# A nanobody against a DUF2314 domain

An exposed patch of β-strands poses a chemical problem: nonpolar side chains lie right beside charged ones, and covering the first risks stripping water from the second. Here the patch belongs to a DUF2314 domain-containing protein, and the binder is a nanobody. Every structure and binding effect below is a computer prediction, not a measurement.

Target sequence: MTELPPGFRQIRLELAREKGHPEGARNFGYSFVAPLDESGHIDPALWAKHRDACRVLRFRPDEADESGHLVRRPGGSWAFRYDIHGSDDDEAGYRFGEEKFDVGEYVSIREDEDEIHTFRVVSVESLR

Starting nanobody: EVQLVESGGGLVQAGGSLRLSCVASGITIEYRILAWYRQPPGNERDWVATIWLFFIVYADSVKGRFTVSRDNAKNTLYLQMNSLEPEDTATYYCWDADAKIWGQGTLVTVSS

Predicted starting complex, target first:
Amino acid sequence: MTELPPGFRQIRLELAREKGHPEGARNFGYSFVAPLDESGHIDPALWAKHRDACRVLRFRPDEADESGHLVRRPGGSWAFRYDIHGSDDDEAGYRFGEEKFDVGEYVSIREDEDEIHTFRVVSVESLR
Amino acid sequence: EVQLVESGGGLVQAGGSLRLSCVASGITIEYRILAWYRQPPGNERDWVATIWLFFIVYADSVKGRFTVSRDNAKNTLYLQMNSLEPEDTATYYCWDADAKIWGQGTLVTVSS
Repeated sequence: MTELPPGFRQIRLELAREKGHPEGARNFGYSFVAPLDESGHIDPALWAKHRDACRVLRFRPDEADESGHLVRRPGGSWAFRYDIHGSDDDEAGYRFGEEKFDVGEYVSIREDEDEIHTFRVVSVESLR
Repeated sequence: EVQLVESGGGLVQAGGSLRLSCVASGITIEYRILAWYRQPPGNERDWVATIWLFFIVYADSVKGRFTVSRDNAKNTLYLQMNSLEPEDTATYYCWDADAKIWGQGTLVTVSS
């Protein structure tokens, strides 16, 4: 694989302000690759053609980084599915809807413990 | 078969610099999640830095002194280490998160 088609971006999400993190957290978030349309939403047709390229890295201050892929769920929402061997464990699939990924926007993500956290889009980098 | 081969280690005085290389084969590194780790003598491997496209993060202990980069044409990952301290003495490894493969390591010794 030498090159992605146009439209692919690398998106960085950092934890927004919440209880326990009064100023958010720069080392708590996600970085992922996805094709975005002109409105800043994930393009499902381009995602379907390039699933292997749509990786995610989950980063936390006190844990090893965890890698996975962006997946589409039944019903049209999006999730992160991590490369965990031997199970469909509790970290498979963190869910979000049809969020807009422009710098300064906020995205709510449901995590494994039924907790919803809000993340801020801090960068959206064009890969071409 | 994926292989990662580190080089560039050696003996250096405190305050000095070294550049480590990790040459990959069996993969194209451009879109890979790659990392540097180090293992001080008698200790466990510690994470040093991760690079993935525009995503680059460093451990607090090396931030501002170490720089990770890649040369896609040479299929090579680099670690530029400046302002080296004796505490930086370790065997340095590159890591490919997709293949879950380590290199063989390259020893860096920083003398006072």

Numbering runs sequentially along each chain, not by an antibody scheme. Each variant is built from and compared with the best design so far, and only improvements are carried forward.

## CDR2 and the target's strands

We begin with binder F54->K. The phenylalanine lies against target E125 and L127, and its backbone hydrogen-bonds to target Q10. The variant is predicted to bind about as tightly as the starting design. Lysine keeps Q10 and E125 but loses L127, while binder Y31 trades target M1 for a possibly compensating hydrogen bond to target R128.

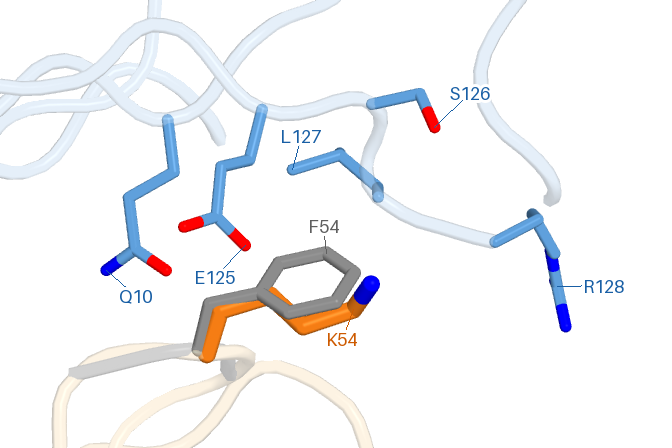
F54->K near target Q10, E125 and L127, with the old side chain gray, the new one orange and target residues blue. Here and below, any dashes link polar atoms that lie close in one sampled model; only those that persist from model to model count as bonds in the text.

Next, F54->G removes that ring, and V57->N replaces a binder valine that grazes target R12. Predicted binding weakens. The pose shifts: N57 hydrogen-bonds to target Q10, while binder G54 and W52 lose their backbone bonds to it. Flexible glycine may unsettle the loop, but the pair cannot be separated here.

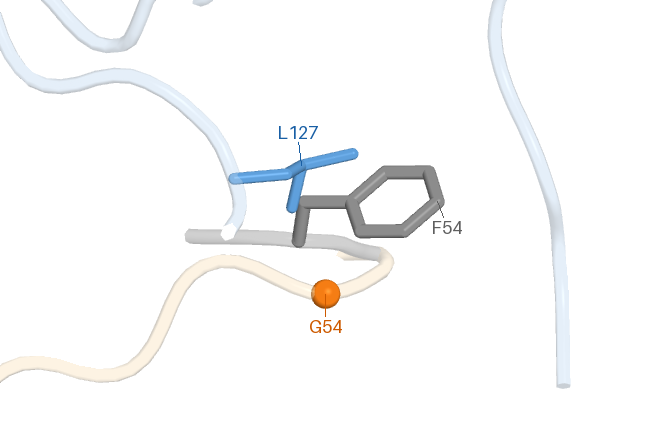
F54->G near target L127, with the old binder laid onto the new pose.

Binder W52 spreads across target S31, F32, V33, R55, V56 and L57, and its backbone bonds to Q10. Once W52->L is introduced, the modelled interaction weakens. No reliable pose emerges, plausibly because leucine cannot cover so broad a surface.

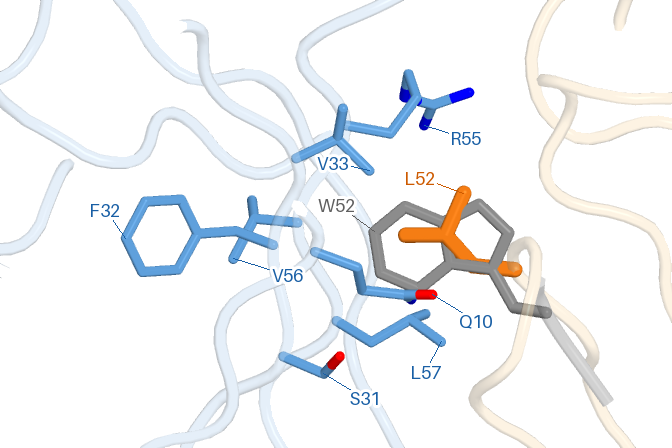
W52->L beside target Q10, S31 to V33 and R55 to L57.

## CDR3, CDR1 and position 54

In CDR3, A97->S changes a residue with no lasting target contact, and K100->R one that brushes target D83 and H85. This variant shows improved predicted binding, and both substitutions are kept. S97 only skims target R55, R100 has no stable partner, and binder Y31 gains target L127. These modest changes do not clearly explain the gain.

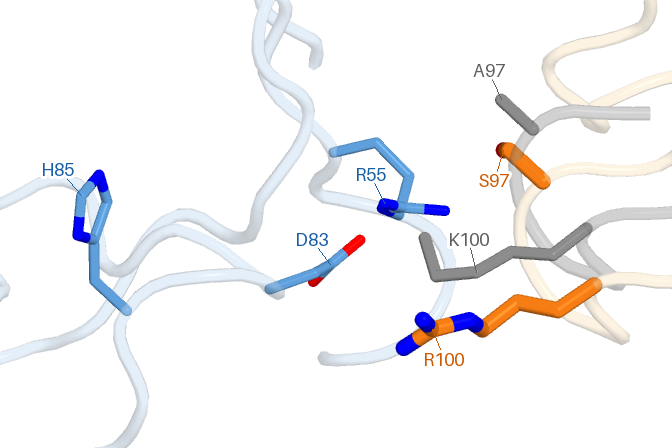
A97->S and K100->R near target R55, D83 and H85.

On this background, F54->K again replaces the ring beside target Q10, E125 and L127. The prediction places it far below the best design so far. Lysine loses L127, though it adds a hydrogen bond to the target's S126 backbone. The contacts do not explain the contrast with the first variant, but background appears to matter.

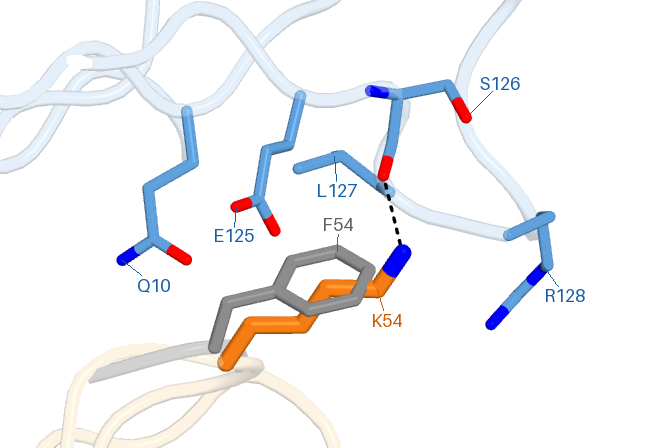
F54->K beside target Q10 and E125 to R128.

R32->D reverses the charge of a CDR1 residue with no persistent target contact. The predicted effect is positive, and D32 is kept. Aspartate makes no contact either, so any benefit is presumably indirect, through loop shape or longer-range electrostatics.

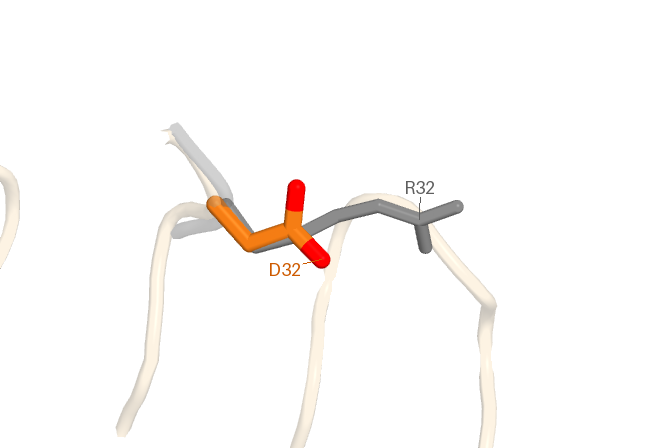
R32->D, with no target residue close enough to draw.

Binder I33 rests on target R55 and L57, and binder L53 on target Q10 and L127. The I33->D, L53->K variant is predicted to bind far less tightly. It has no dependable pose. Charging two nonpolar contacts probably makes them costly to bury, though their shares are unknown.

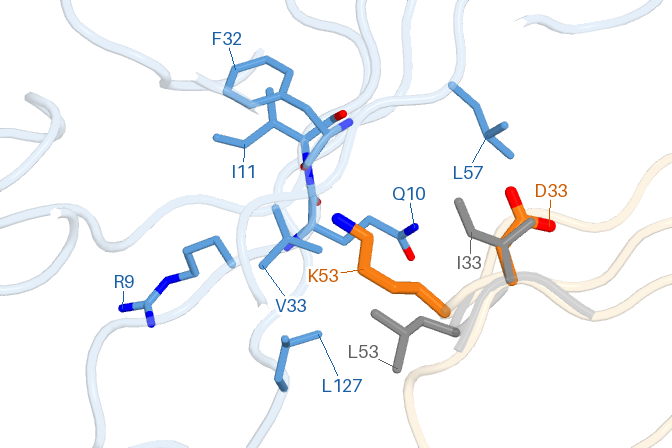
I33->D and L53->K laid onto the earlier pose, near target Q10, L57 and L127.

Y31->R replaces a binder ring touching target L4 and L127, while I33->L reshapes the contact with target R55 and L57. Computed binding is greatly weakened. Again the pose is uncertain, and the lost ring, the added charge or the altered branching could be responsible.

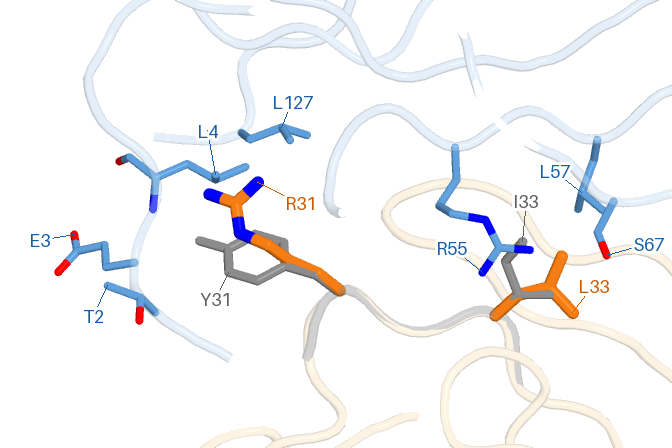
Y31->R and I33->L laid onto the earlier pose, near target L4, R55, L57 and L127.

With binder D32 present, F54 contacts target Q10 and E125. Once F54->K is introduced here, the predicted interaction weakens sharply. Lysine forms a salt bridge with E125, and binder Y31 loses target L4. An exposed ion pair competes with water and may be a poor exchange for a ring.

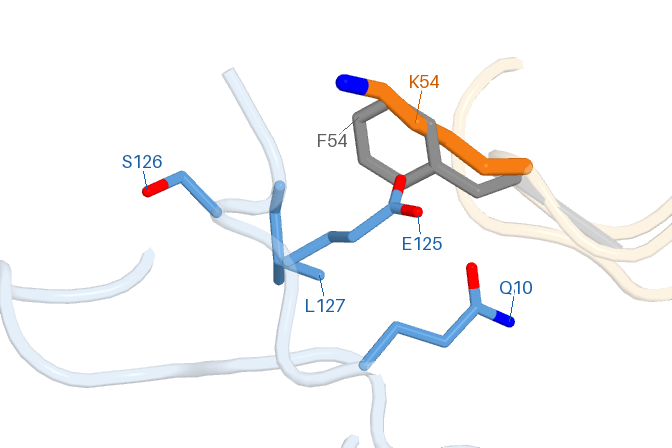
F54->K beside target Q10 and E125 to L127.

## Around target D65 and D83

V57->N now comes alone, replacing a binder valine that just reaches target D65. The variant shows improved predicted binding and becomes the best design so far. The amide hydrogen-bonds to D65, and framework W47 settles against target E63, A64 and D65, although binder Y31 loses its contacts. A hydrogen-bond donor likely suits this acidic loop, a benefit not seen when paired with G54.

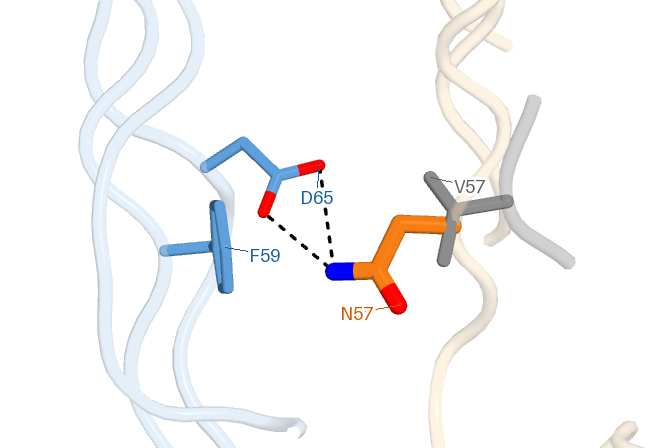
V57->N near target F59 and D65.

Binder T50 also hydrogen-bonds to target D65, while F54 touches target Q10, E125 and L127. The prediction places T50->I with F54->I below the best design so far. I50 touches target L57 and D65 without the hydrogen bond, I54 loses L127, and binder W47 loses E63 and D65. Either the missing hydroxyl or the missing ring could matter.

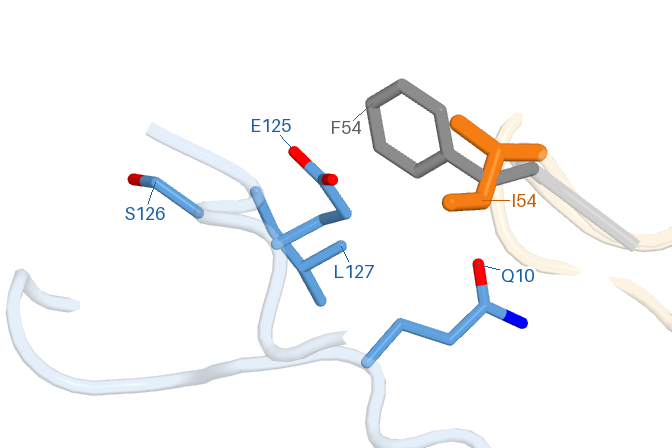
F54->I beside target Q10 and E125 to L127.

Binder R100 now forms a salt bridge with target D83. R100->K is combined with F54->G, which removes the ring beside target E125 and L127. The predicted effect is strongly negative. G54 holds no contact, K100 only brushes D83 and its neighbors, binder L53 loses target L127, and binder S97 loses a hydrogen bond to target R55. The interface appears to loosen in both loops.

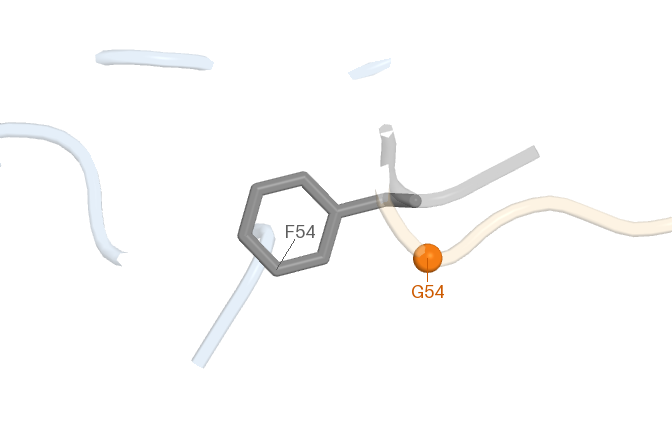
F54->G, with the old binder laid onto the new pose and no target residue near enough to draw.

F54->Y and R100->Q alter the same ring and salt bridge. This variant is predicted to bind about as tightly as the best design so far. Tyrosine keeps target Q10 and E125 and trades L127 for a hydrogen bond to the S126 backbone, while glutamine merely grazes target D83. Unless the effects cancel, another aromatic is acceptable and the salt bridge is dispensable.

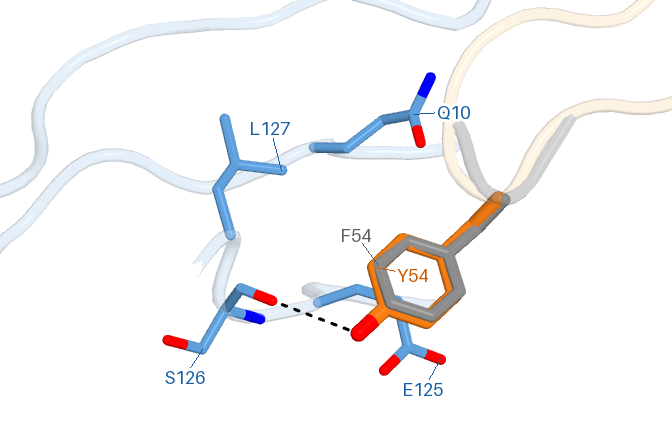
F54->Y beside target Q10 and E125 to L127.

T50->V removes the binder hydroxyl bonded to target D65, and R100->N removes the charge paired with target D83. Modelled binding is greatly weakened. Valine scarcely reaches D65, asparagine has no partner, and binder W47 leaves the acidic loop. Valine is nearly threonine's shape, which suggests the hydroxyl matters, though it is not tested alone.

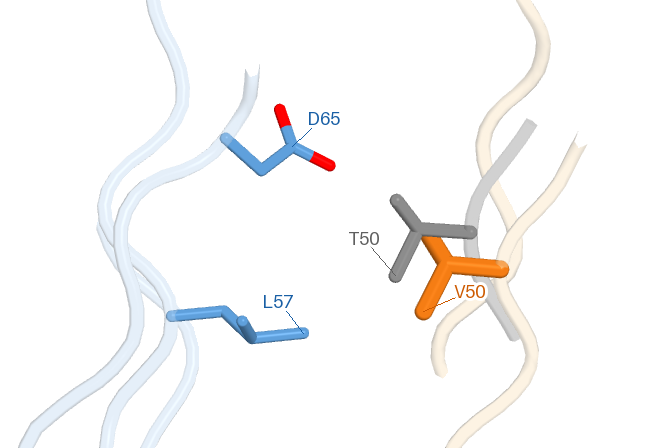
T50->V near target L57 and D65.

With R100->K alone replacing the arginine paired with target D83, the predicted interaction persists essentially unaltered. Lysine makes the same salt bridge. This points to glycine as the likely liability in the earlier F54->G, R100->K pair.

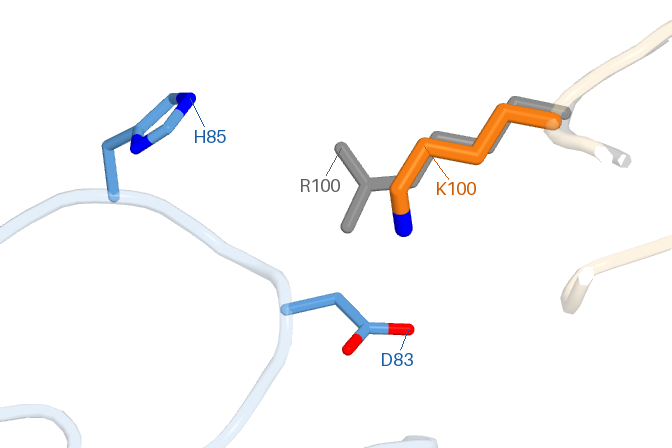
R100->K near target D83 and H85.

## Over target L57

I33->N puts an amide in place of the binder side chain resting on target R55 and L57. The variant shows much reduced predicted binding. Asparagine keeps only L57, and binder W47 and N57 lose contact area at the acidic loop. Isoleucine's nonpolar shape probably helps seat the binder.

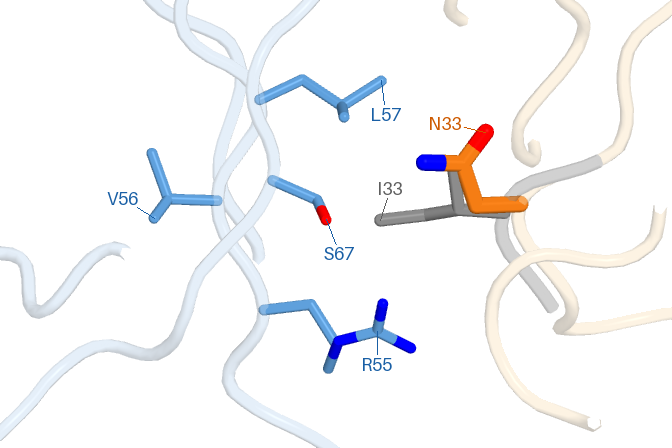
I33->N near target R55, L57 and S67.

Binder F55 covers target S31, L57, F59 and D65. F55->R comes with R100->Y, which replaces the partner of target D83. The pair is predicted to fall far below the best design so far. The new arginine keeps F59 and forms a salt bridge with D65, but gives up S31 and L57, and binder T50 loses its D65 bond. Y100 finds no partner. Lost nonpolar cover is a plausible, unisolated cause.

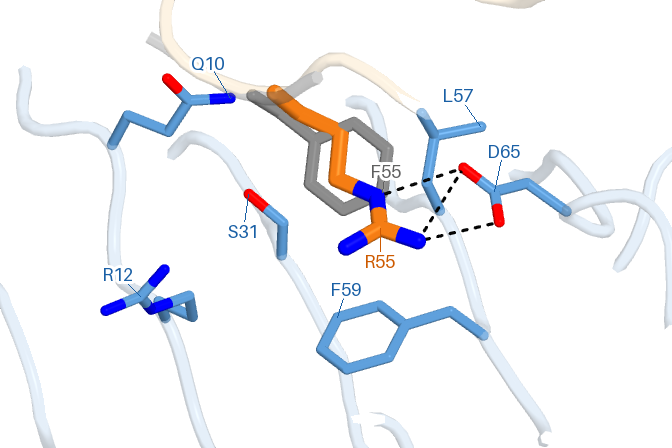
F55->R near target S31, L57, F59 and D65.

W52->I replaces the binder tryptophan spanning target S31 to V33 and R55 to L57. The predicted effect is strongly negative. Isoleucine retains the Q10 backbone bond and touches R55 and L57, but leaves the rest uncovered. As with leucine, being nonpolar seems insufficient without the ring's breadth.

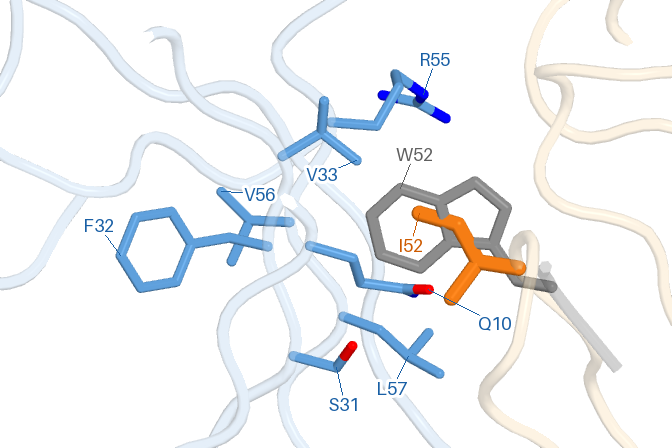
W52->I beside target Q10, S31 to V33 and R55 to L57.

## The assembled interface

The best design overall carries R32->D, V57->N, A97->S and K100->R. It is predicted to bind far better than the start, with a confidently modelled interface.

Final nanobody: EVQLVESGGGLVQAGGSLRLSCVASGITIEYDILAWYRQPPGNERDWVATIWLFFINYADSVKGRFTVSRDNAKNTLYLQMNSLEPEDTATYYCWDSDARIWGQGTLVTVSS

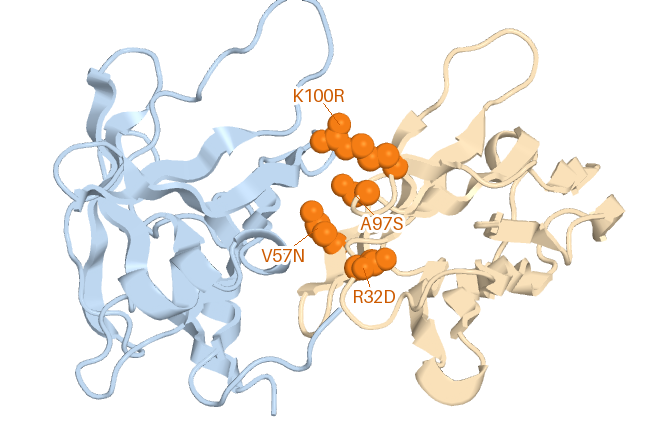
The final complex, with the target pale blue, the binder pale orange and side chains that differ from the start as orange spheres.

The predictions favor a nonpolar center over the target's strands: tryptophan at binder 52, isoleucine at 33, and probably L53, F55 and an aromatic at 54, with the backbone of 52 and 54 bonded to target Q10.

Around that center they favor polar partners. Binder N57 and T50 hydrogen-bond to target D65, with framework W47 alongside, while binder S97 and D98 engage target R55. Arginine or lysine serves at binder 100, and aspartate is preferred to arginine at 32.

They disfavor shrinking binder W52, making 33 polar, putting glycine at 54, and probably removing the T50 hydroxyl. Above all, they argue against trading the central aromatic rings for charged side chains, even when a new salt bridge forms.